The starting design is a 69-residue minibinder with two main helices, directed against the delta subunit of ATP synthase from Eubacterium. It has no reliably defined position on the target, and it serves as the first running best. All structures and outcomes described here are computed predictions that have not been verified by measurement.

Target sequence: MAKSVEKVYGQALFDAAVEKSKVDDLYDGAISLKDILVKEKDLLTMLNNPRITEEEKNDIIDKVFADKLDGELIGLIKLMVKNNRQKNMIGVLDFFISKIKELKKIGIVKVISAEELSKENKDEIEQKILSTTEYVSLEVKYVVDKDILGGLIIRLGDRVVDSSLKTKLEKISRELSKIMLEMQ

Starting design: GDDDADAAEDRRLFRRKIDLAAQLFGIKFELILLGNGHPERRLAAYERYGPTDEQYQPVVREIERRAAQ

Modelled complex:
């Protein structure tokens, strides 16, 4: 299976960060770079303008980022622009940031509940996750979604534990529909 | 001829527009660095350390003027 453009460029940046011992610098730079690309969408639109030569695009990138961003990230921007991969740049940065968080053993957690959780409940959930995983620390986002009716949905990395009442009811409804069709 | 002079003039104005936009994005990136990459911190850093709206206005007006042509 061919790797995505985002995995290829993101993995290359990750490997460079580790090899050159620039993990923290490139991590902070990637977050800042993503921030401007998200907030100032016209920057990528400008770099995608066919009236701008490759040499001019490189000059623009230097004017925006030189002495403000690590050379590895500037080189990545220039390479991706040269290969007409501007639209993948945020995805590449997201891949890289996620890989660095894995390296630092930071668990990325989303907890969805039907009602706001107390501080005590939040502490219990976080302690349970830390005690049952290899993570050293967690970045947890708590979201209230009354539509799940009850229980919790916990997303941890690529893994999801859905104990919501909504999902249980939907499963029962599907099973009942199958039984009714078989009785016909 | 006149077509060549018009094309050279158009290219020069286009390049000027791009240089002004690059200056603007460079300032915005510097403010993001000061604000630690957060939008809300960016605004606070901009108010503390960044150029005022008046310092921006010539650049913004020129970009908007050229975009309207």
């Amino acid at each position: 299976m061919a790797k995505s453009v985002e995995k290829v460029y993101g993995q290359a940046l990750f490997d460079a960060a580790v090899e050159k011992s620039k993990v923290d610098d490139l991590y902070d730079g990637a977050i800042s770079l993503k921030d401007i690309l998200v907030k100032e969408k016209d920057l990528l639109t400008m770099l995608n303008n066919p009236r701008i030569t490759e040499e001019e695009k490189n000059d623009i990138i230097d004017k925006v980022f030189a002495d403000k961003l690590d050379g590895e990230l500037i080189g990545l921007i220039k390479l991706m622009v040269k290969n007409n991969r501007q639209k993948n740049m945020i995805g590449v940065l997201d891949f890289f940031i996620s890989k660095i968080k894995e390296l630092k053993k930071i668990g990325i957690v989303k907890v969805i509940s039907a009602e706001e959780l107390s501080k005590e409940n939040k502490d219990e959930i976080e302690q349970k996750i830390l005690s049952t995983t290899e993570y050293v620390s967690l970045e947890v986002k708590y979201v209230v979604d009354k539509d799940i009716l009850g229980g919790l949905i916990i997303r941890l990395g690529d893994r999801v534990v859905d104990s919501s009442l909504k999902t249980k009811l939907e499963k029962i409804s599907r099973e009942l529909s199958k039984i009714m069709l078989e009785m016909q | 001829g006149d077509d060549d002079a018009d094309a050279a003039e158009d290219r020069r104005l286009f390049r000027r527009k791009i240089d002004l936009a690059a200056q603007l994005f460079g300032i915005k990136f510097e403010l993001i660095l000061l604000g630690n990459g957060h939008p809300e911190r960016r605004l606070a850093a901009y108010e503390r350390y960044g150029p005022t709206d008046e310092q921006y206005q010539p650049v913004v007006r020129e970009i908007e003027r050229r975009a309207a042509q």

With mutation N36D, binding is predicted to weaken relative to the running best. The binder's Asn36 lies in a loop, and aspartate replaces its neutral amide with a negative charge at almost the same size. Neither version settles on the target, so no contact can be cited to explain the decline. Asn36 is kept.

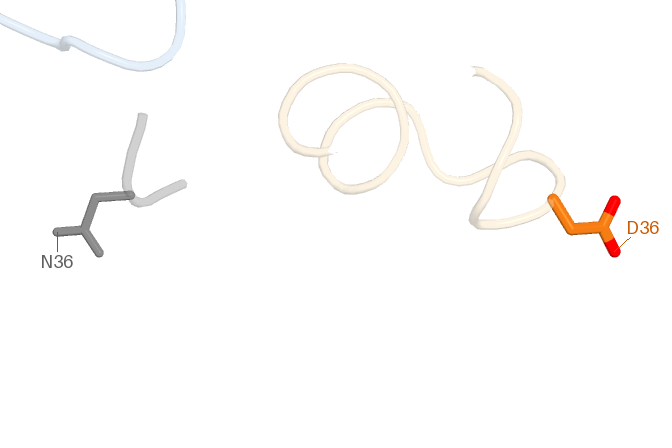
N36D, with the old binder laid onto the new pose and no target residue near enough to draw; close-ups show the old side chain in gray, the new one in orange and any target residues in blue. These views use one predicted model apiece and draw its polar contacts as dashes; only those that persist from model to model count as bonds in the text.

P58A is expected to render the binder less potent at binding the target than the running best. The mutation removes a rigid proline from the binder's second helix. Alanine usually suits a helix better, but the placement of the binder remains uncertain and the cause of the loss is unresolved. The candidate is dropped.

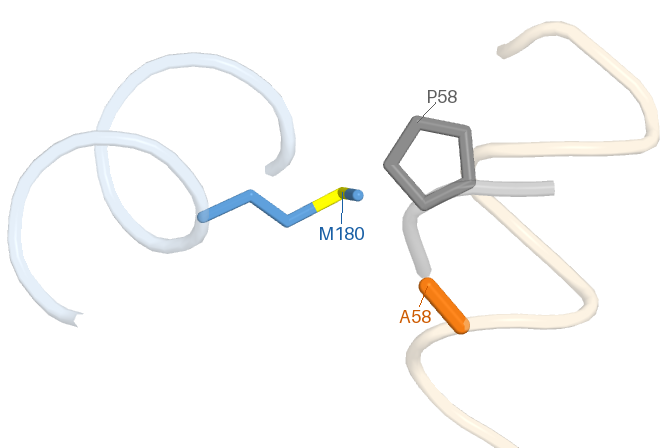
P58A and target Met180, with the old binder laid onto the new pose.

In the I18V+L33H variant, the binder's modelled hold on the target is weaker than that of the running best. Both positions are in the first helix, where Ile18 loses one carbon and Leu33 becomes a more polar histidine. No dependable binding mode appears before or after the change, and the two effects cannot be separated. Neither mutation is retained.

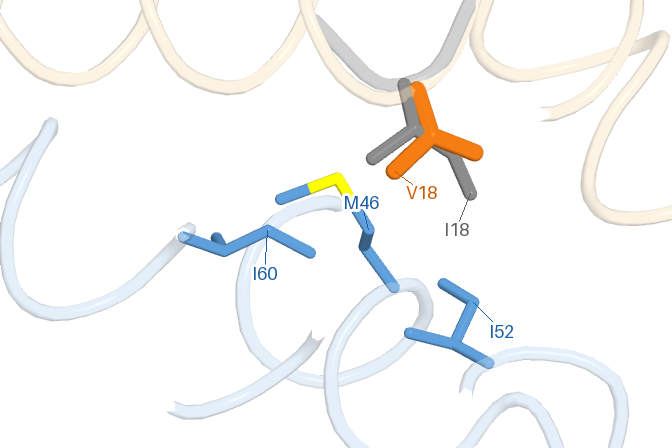
I18V, shown with target Met46, Ile52 and Ile60.

For mutation F14Y, the prediction is weakened binding relative to the running best. Tyrosine adds a hydroxyl to the ring of Phe14 in the binder's first helix. Such a group is costly to bury without a hydrogen-bond partner, but with neither design convincingly docked, there is no evidence that this happens here. Phe14 stays.

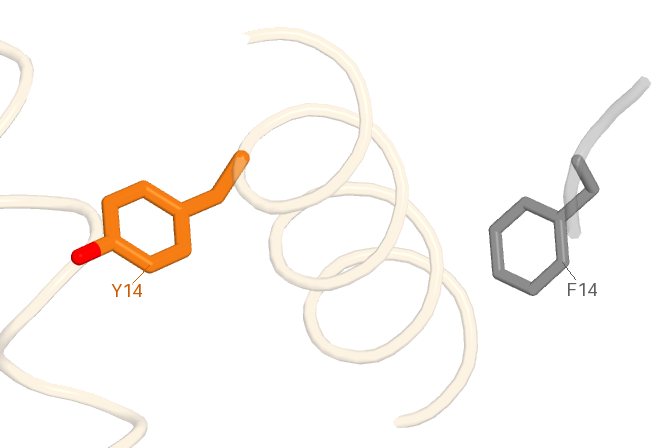
F14Y, with the old binder laid onto the new pose and no target residue within drawing range.

D10T+L33V is predicted to make the binder less potent than the running best. The pair removes a negative charge and shortens a hydrophobic side chain, both in the first helix. Threonine and valine branch close to the backbone and tend to be poor helix formers, which could contribute. The binder still lacks a defined site, however, and the loss cannot be assigned to either mutation. Both are discarded.

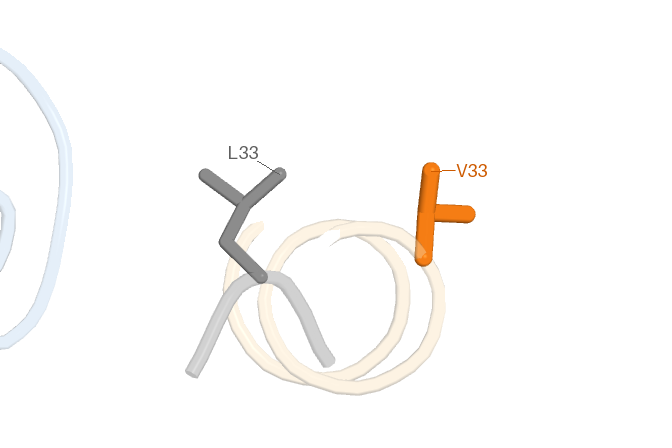
L33V, with the old binder laid onto the new pose and no target residue close enough to show.

In the R42E variant, the computed hold on the target is weaker than that of the running best. The mutation reverses a charge in the binder's second helix. Its position on the target is uncertain with either residue, so the result cannot be traced to a particular charge pair. The starting design remains the running best.

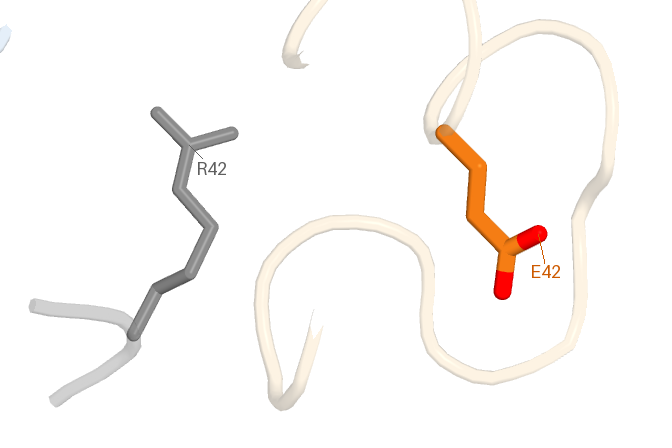
R42E, with the old binder laid onto the new pose and no target residue nearby.

With mutation I32R, predicted binding improves greatly relative to the running best. The binder now adopts a defined pose, in which Arg32 of its first helix forms salt bridges with target Asp35 and Glu40 and lies against target Ile36 and Lys39. Arginine suits this mixed patch, since its hydrocarbon stem can cover a nonpolar side chain while its positive tip reaches the acids. These interactions plausibly help to fix the binder in place, although they also bring its charge close to the positive Lys39. I32R is carried forward.

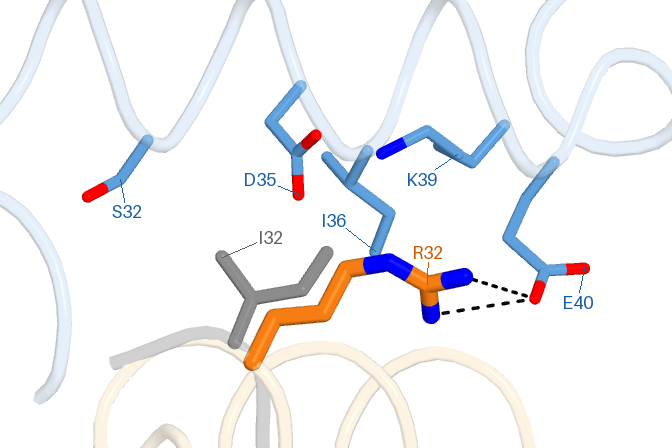
I32R, shown with target Ser32, Asp35, Ile36, Lys39 and Glu40.

P51A is expected to render the binder more potent at binding the target than the running best. Position 51 is in the binder's second helix, and neither proline nor alanine makes a lasting contact with the target. Any benefit is therefore likely to be indirect. Alanine restores a backbone hydrogen-bond donor and may let the binder fold more favorably at this point, though P58A shows that removing a proline does not always help. P51A joins I32R in the running best.

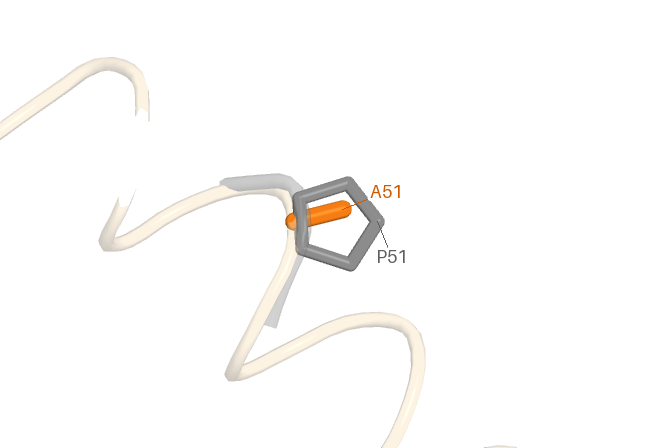
P51A, with no target residue close enough to be drawn.

In the T52I variant, the predicted hold on the target is essentially unchanged from the running best. The mutation exchanges a small polar side chain for a larger hydrophobic one in the binder's second helix. Neither engages the target consistently, so the added nonpolar surface appears to have nothing to offer the interface. Thr52 is retained.

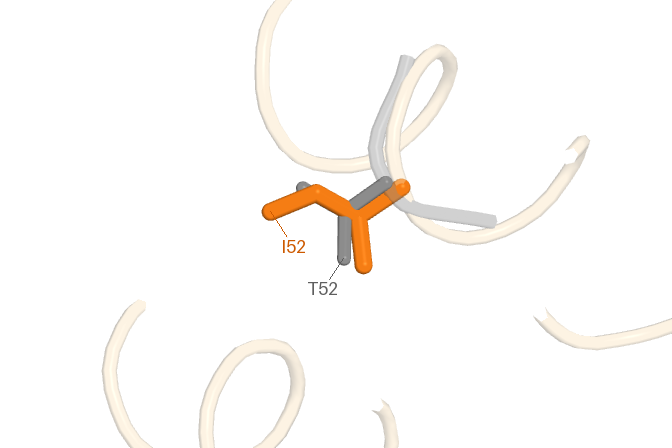
T52I, with no target residue in range of the close-up.

For the mutations G26A+R32I, the prediction is improved binding relative to the running best. Both lie in the binder's first helix. Gly26 only grazes target Lys63, Val64 and Lys68, whereas the methyl group of Ala26 rests against Val64. Alanine also favors helical structure more than glycine does. At position 32, the return to isoleucine gives up the salt bridges to target Asp35 and Glu40 but removes the like-charge approach to Lys39. Ile32 instead nestles against target Ser32, Asp35 and Ile36. Elsewhere, the binder's Glu30 loses its contact with target Lys68.

Closer packing, a steadier helix and relief of charge repulsion may all contribute, and neither mutation is isolated. The result does show that Arg32 is dispensable for a defined pose once Ala26 and Ala51 are present. Both mutations are carried forward.

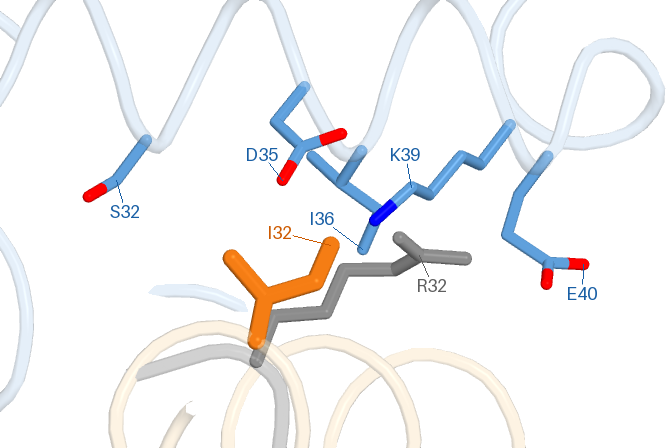
R32I, shown with target Ser32, Asp35, Ile36, Lys39 and Glu40.

F14Y+F29M is predicted to leave the binder far less potent than the running best. Before the change, the binder's Phe14 lies against target Arg51 and Ile52, while Phe29, further along the first helix, sits among target Ser32, Ile36, Phe65, Lys68 and Leu69. Afterwards, the binder has no reliable placement. A flexible methionine may fill this largely hydrophobic site less well than a flat ring, and the tyrosine hydroxyl may be poorly accommodated at position 14. F14Y was also unfavorable alone, but in a design without a defined pose, so the share due to each mutation is unknown. Both phenylalanines are kept.

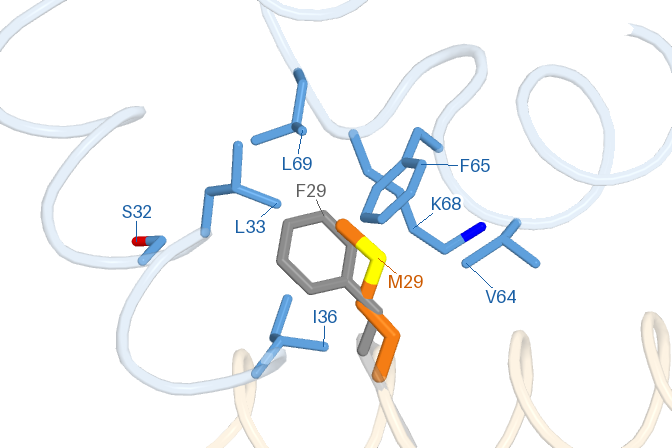
F29M, shown with target residues including Ile36, Val64, Phe65, Lys68 and Leu69.

In the I18L variant, the modelled hold on the target is about the same as that of the running best. Ile18, in the binder's first helix, contacts target Ile52, Glu56 and Ile60. Leucine keeps the contacts with both isoleucines and trades Glu56 for Met46. The site appears to accept either shape, probably because the two side chains have the same volume and hydrophobic character. With no clear gain, Ile18 stays.

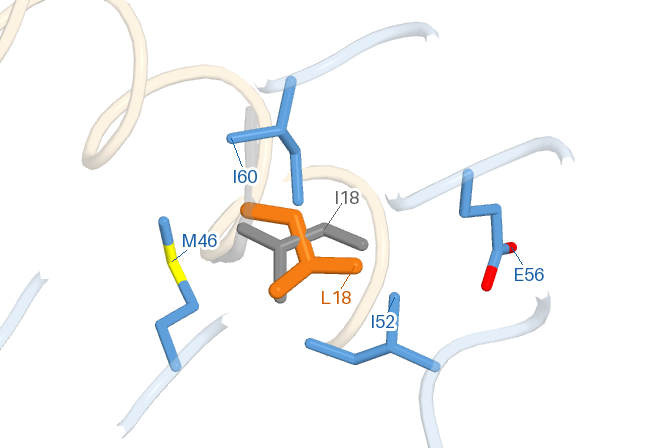
I18L, shown with target Met46, Ile52, Glu56 and Ile60.

With mutation V60A, predicted binding is roughly unchanged relative to the running best. The binder's Val60 belongs to the second helix and has no persistent contact with the target, and the same is true of the smaller alanine. As with T52I, a change away from the interface has little apparent effect. The mutation is not adopted.

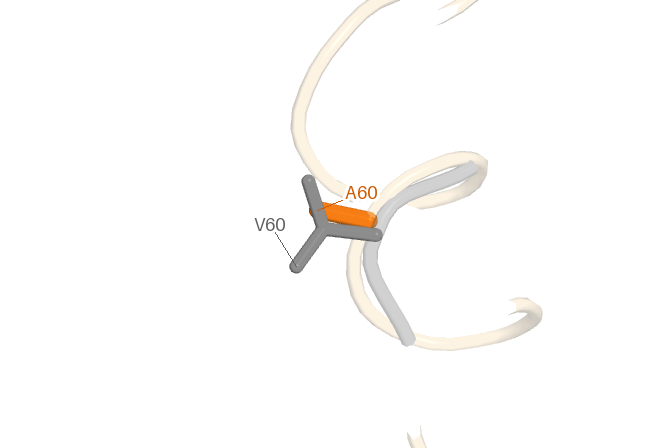
V60A, with no target residue near enough to appear.

F29M+L33D is expected to render the binder much less potent than the running best. The candidate removes the ring of Phe29 from its site beside target Ile36, Phe65 and Leu69. It also replaces the binder's Leu33, which leans on target Lys68 one helical turn away, with a short acidic residue. Aspartate might in principle pair with that lysine, but the defined pose is lost altogether. Weaker nonpolar packing and the low helix propensity of aspartate are both plausible causes. F29M is common to this candidate and F14Y+F29M, which casts suspicion on it, although it is never tested alone. The running best is unchanged.

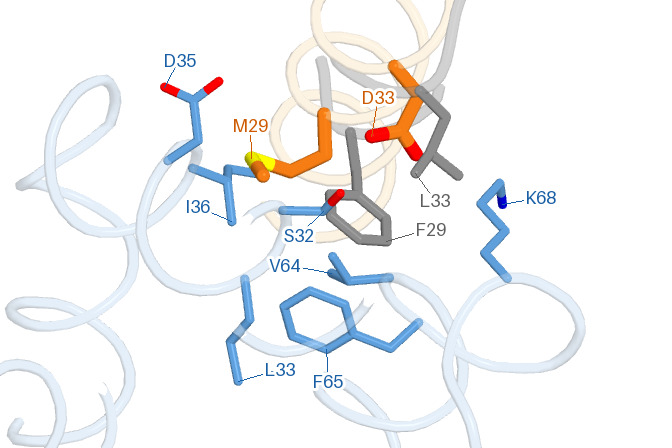
F29M+L33D laid onto the earlier design's pose, with target residues including Ile36, Val64, Phe65 and Lys68.

In the I32P variant, the computed hold on the target is far weaker than that of the running best. The binder's Ile32 contacts target Ser32, Asp35 and Ile36, whereas proline maintains no contact there. The binder's Glu30 regains its contact with target Lys68, which evidently does not compensate. Isoleucine and arginine, though chemically very different, both reach Ile36 and fit within a helix. Proline offers less reach and lacks the backbone hydrogen-bond donor, so it probably disturbs the helix as well as the packing. Ile32 is retained.

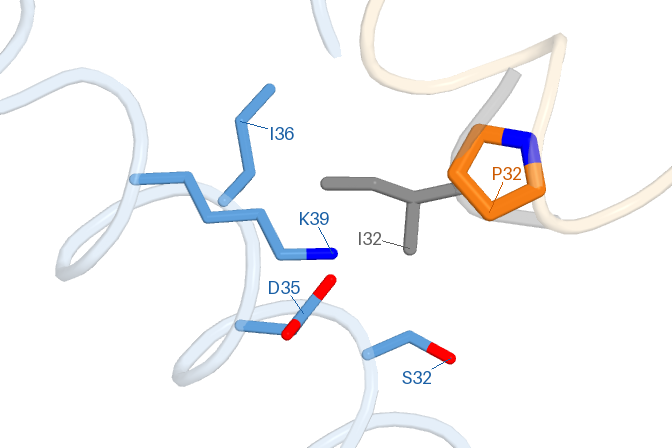
I32P, shown with target Ser32, Asp35, Ile36 and Lys39.

For mutation I18E, the prediction is severely weakened binding relative to the running best. The binder's Ile18 lies against target Ile52, Glu56 and Ile60, and with glutamate in its place the binder no longer docks reliably. In the previous pose, the new negative charge would sit between hydrophobic side chains and near the like charge of Glu56. Together with the neutral result for leucine, this suggests that the position needs nonpolar character more than one exact shape. The candidate is rejected.

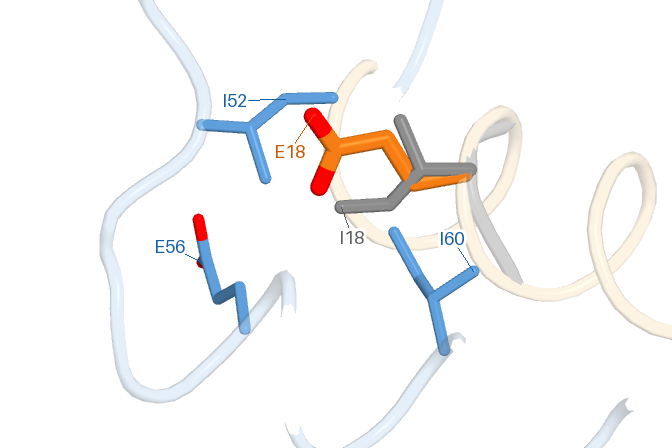
I18E laid onto the earlier design's pose, with target Ile52, Glu56 and Ile60.

The best design overall is the one obtained with G26A+R32I. Because position 32 has returned to isoleucine, it differs from the starting design only by G26A+P51A. It nevertheless has a confidently modelled interface and is predicted to bind far better than the start.

Final design: GDDDADAAEDRRLFRRKIDLAAQLFAIKFELILLGNGHPERRLAAYERYGATDEQYQPVVREIERRAAQ

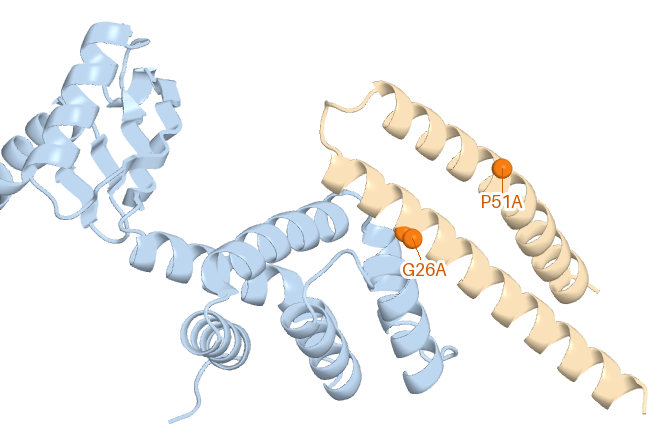
The final complex, with the target in pale blue, the binder in pale orange and the side chains that differ from the start as orange spheres.

The predictions favor a binder that presents one largely hydrophobic helical face to this target. At one end, the binder's Phe14 covers target Arg51 and Ile52, and position 18 takes isoleucine or leucine against target Ile52 and Ile60. In the middle, the binder's small Ala22 meets target Ile60 and Lys63, Ala26 meets target Val64, and the ring of Phe25 spans target Glu40, Asp42, Leu43, Met46 and Val64. At the other end, the binder's Phe29 occupies the site around target Ile36, Phe65 and Leu69, with Ile32 against target Ile36 and Leu33 against target Lys68. Salt bridges flank this face, from binder Asp19 to target Lys63 and from binder Lys28 to target Glu40. Positions 19, 22, 25 and 28 are never mutated, so their roles rest on the modelled structure alone.

Away from the interface, the predictions favor alanine over proline at binder position 51 and are indifferent to the changes tried at positions 52 and 60. They argue most clearly against an acidic residue at position 18 and a proline at position 32. Less directly, since the evidence comes from paired mutations or undocked designs, they favor keeping phenylalanine at positions 14 and 29 and leucine at position 33.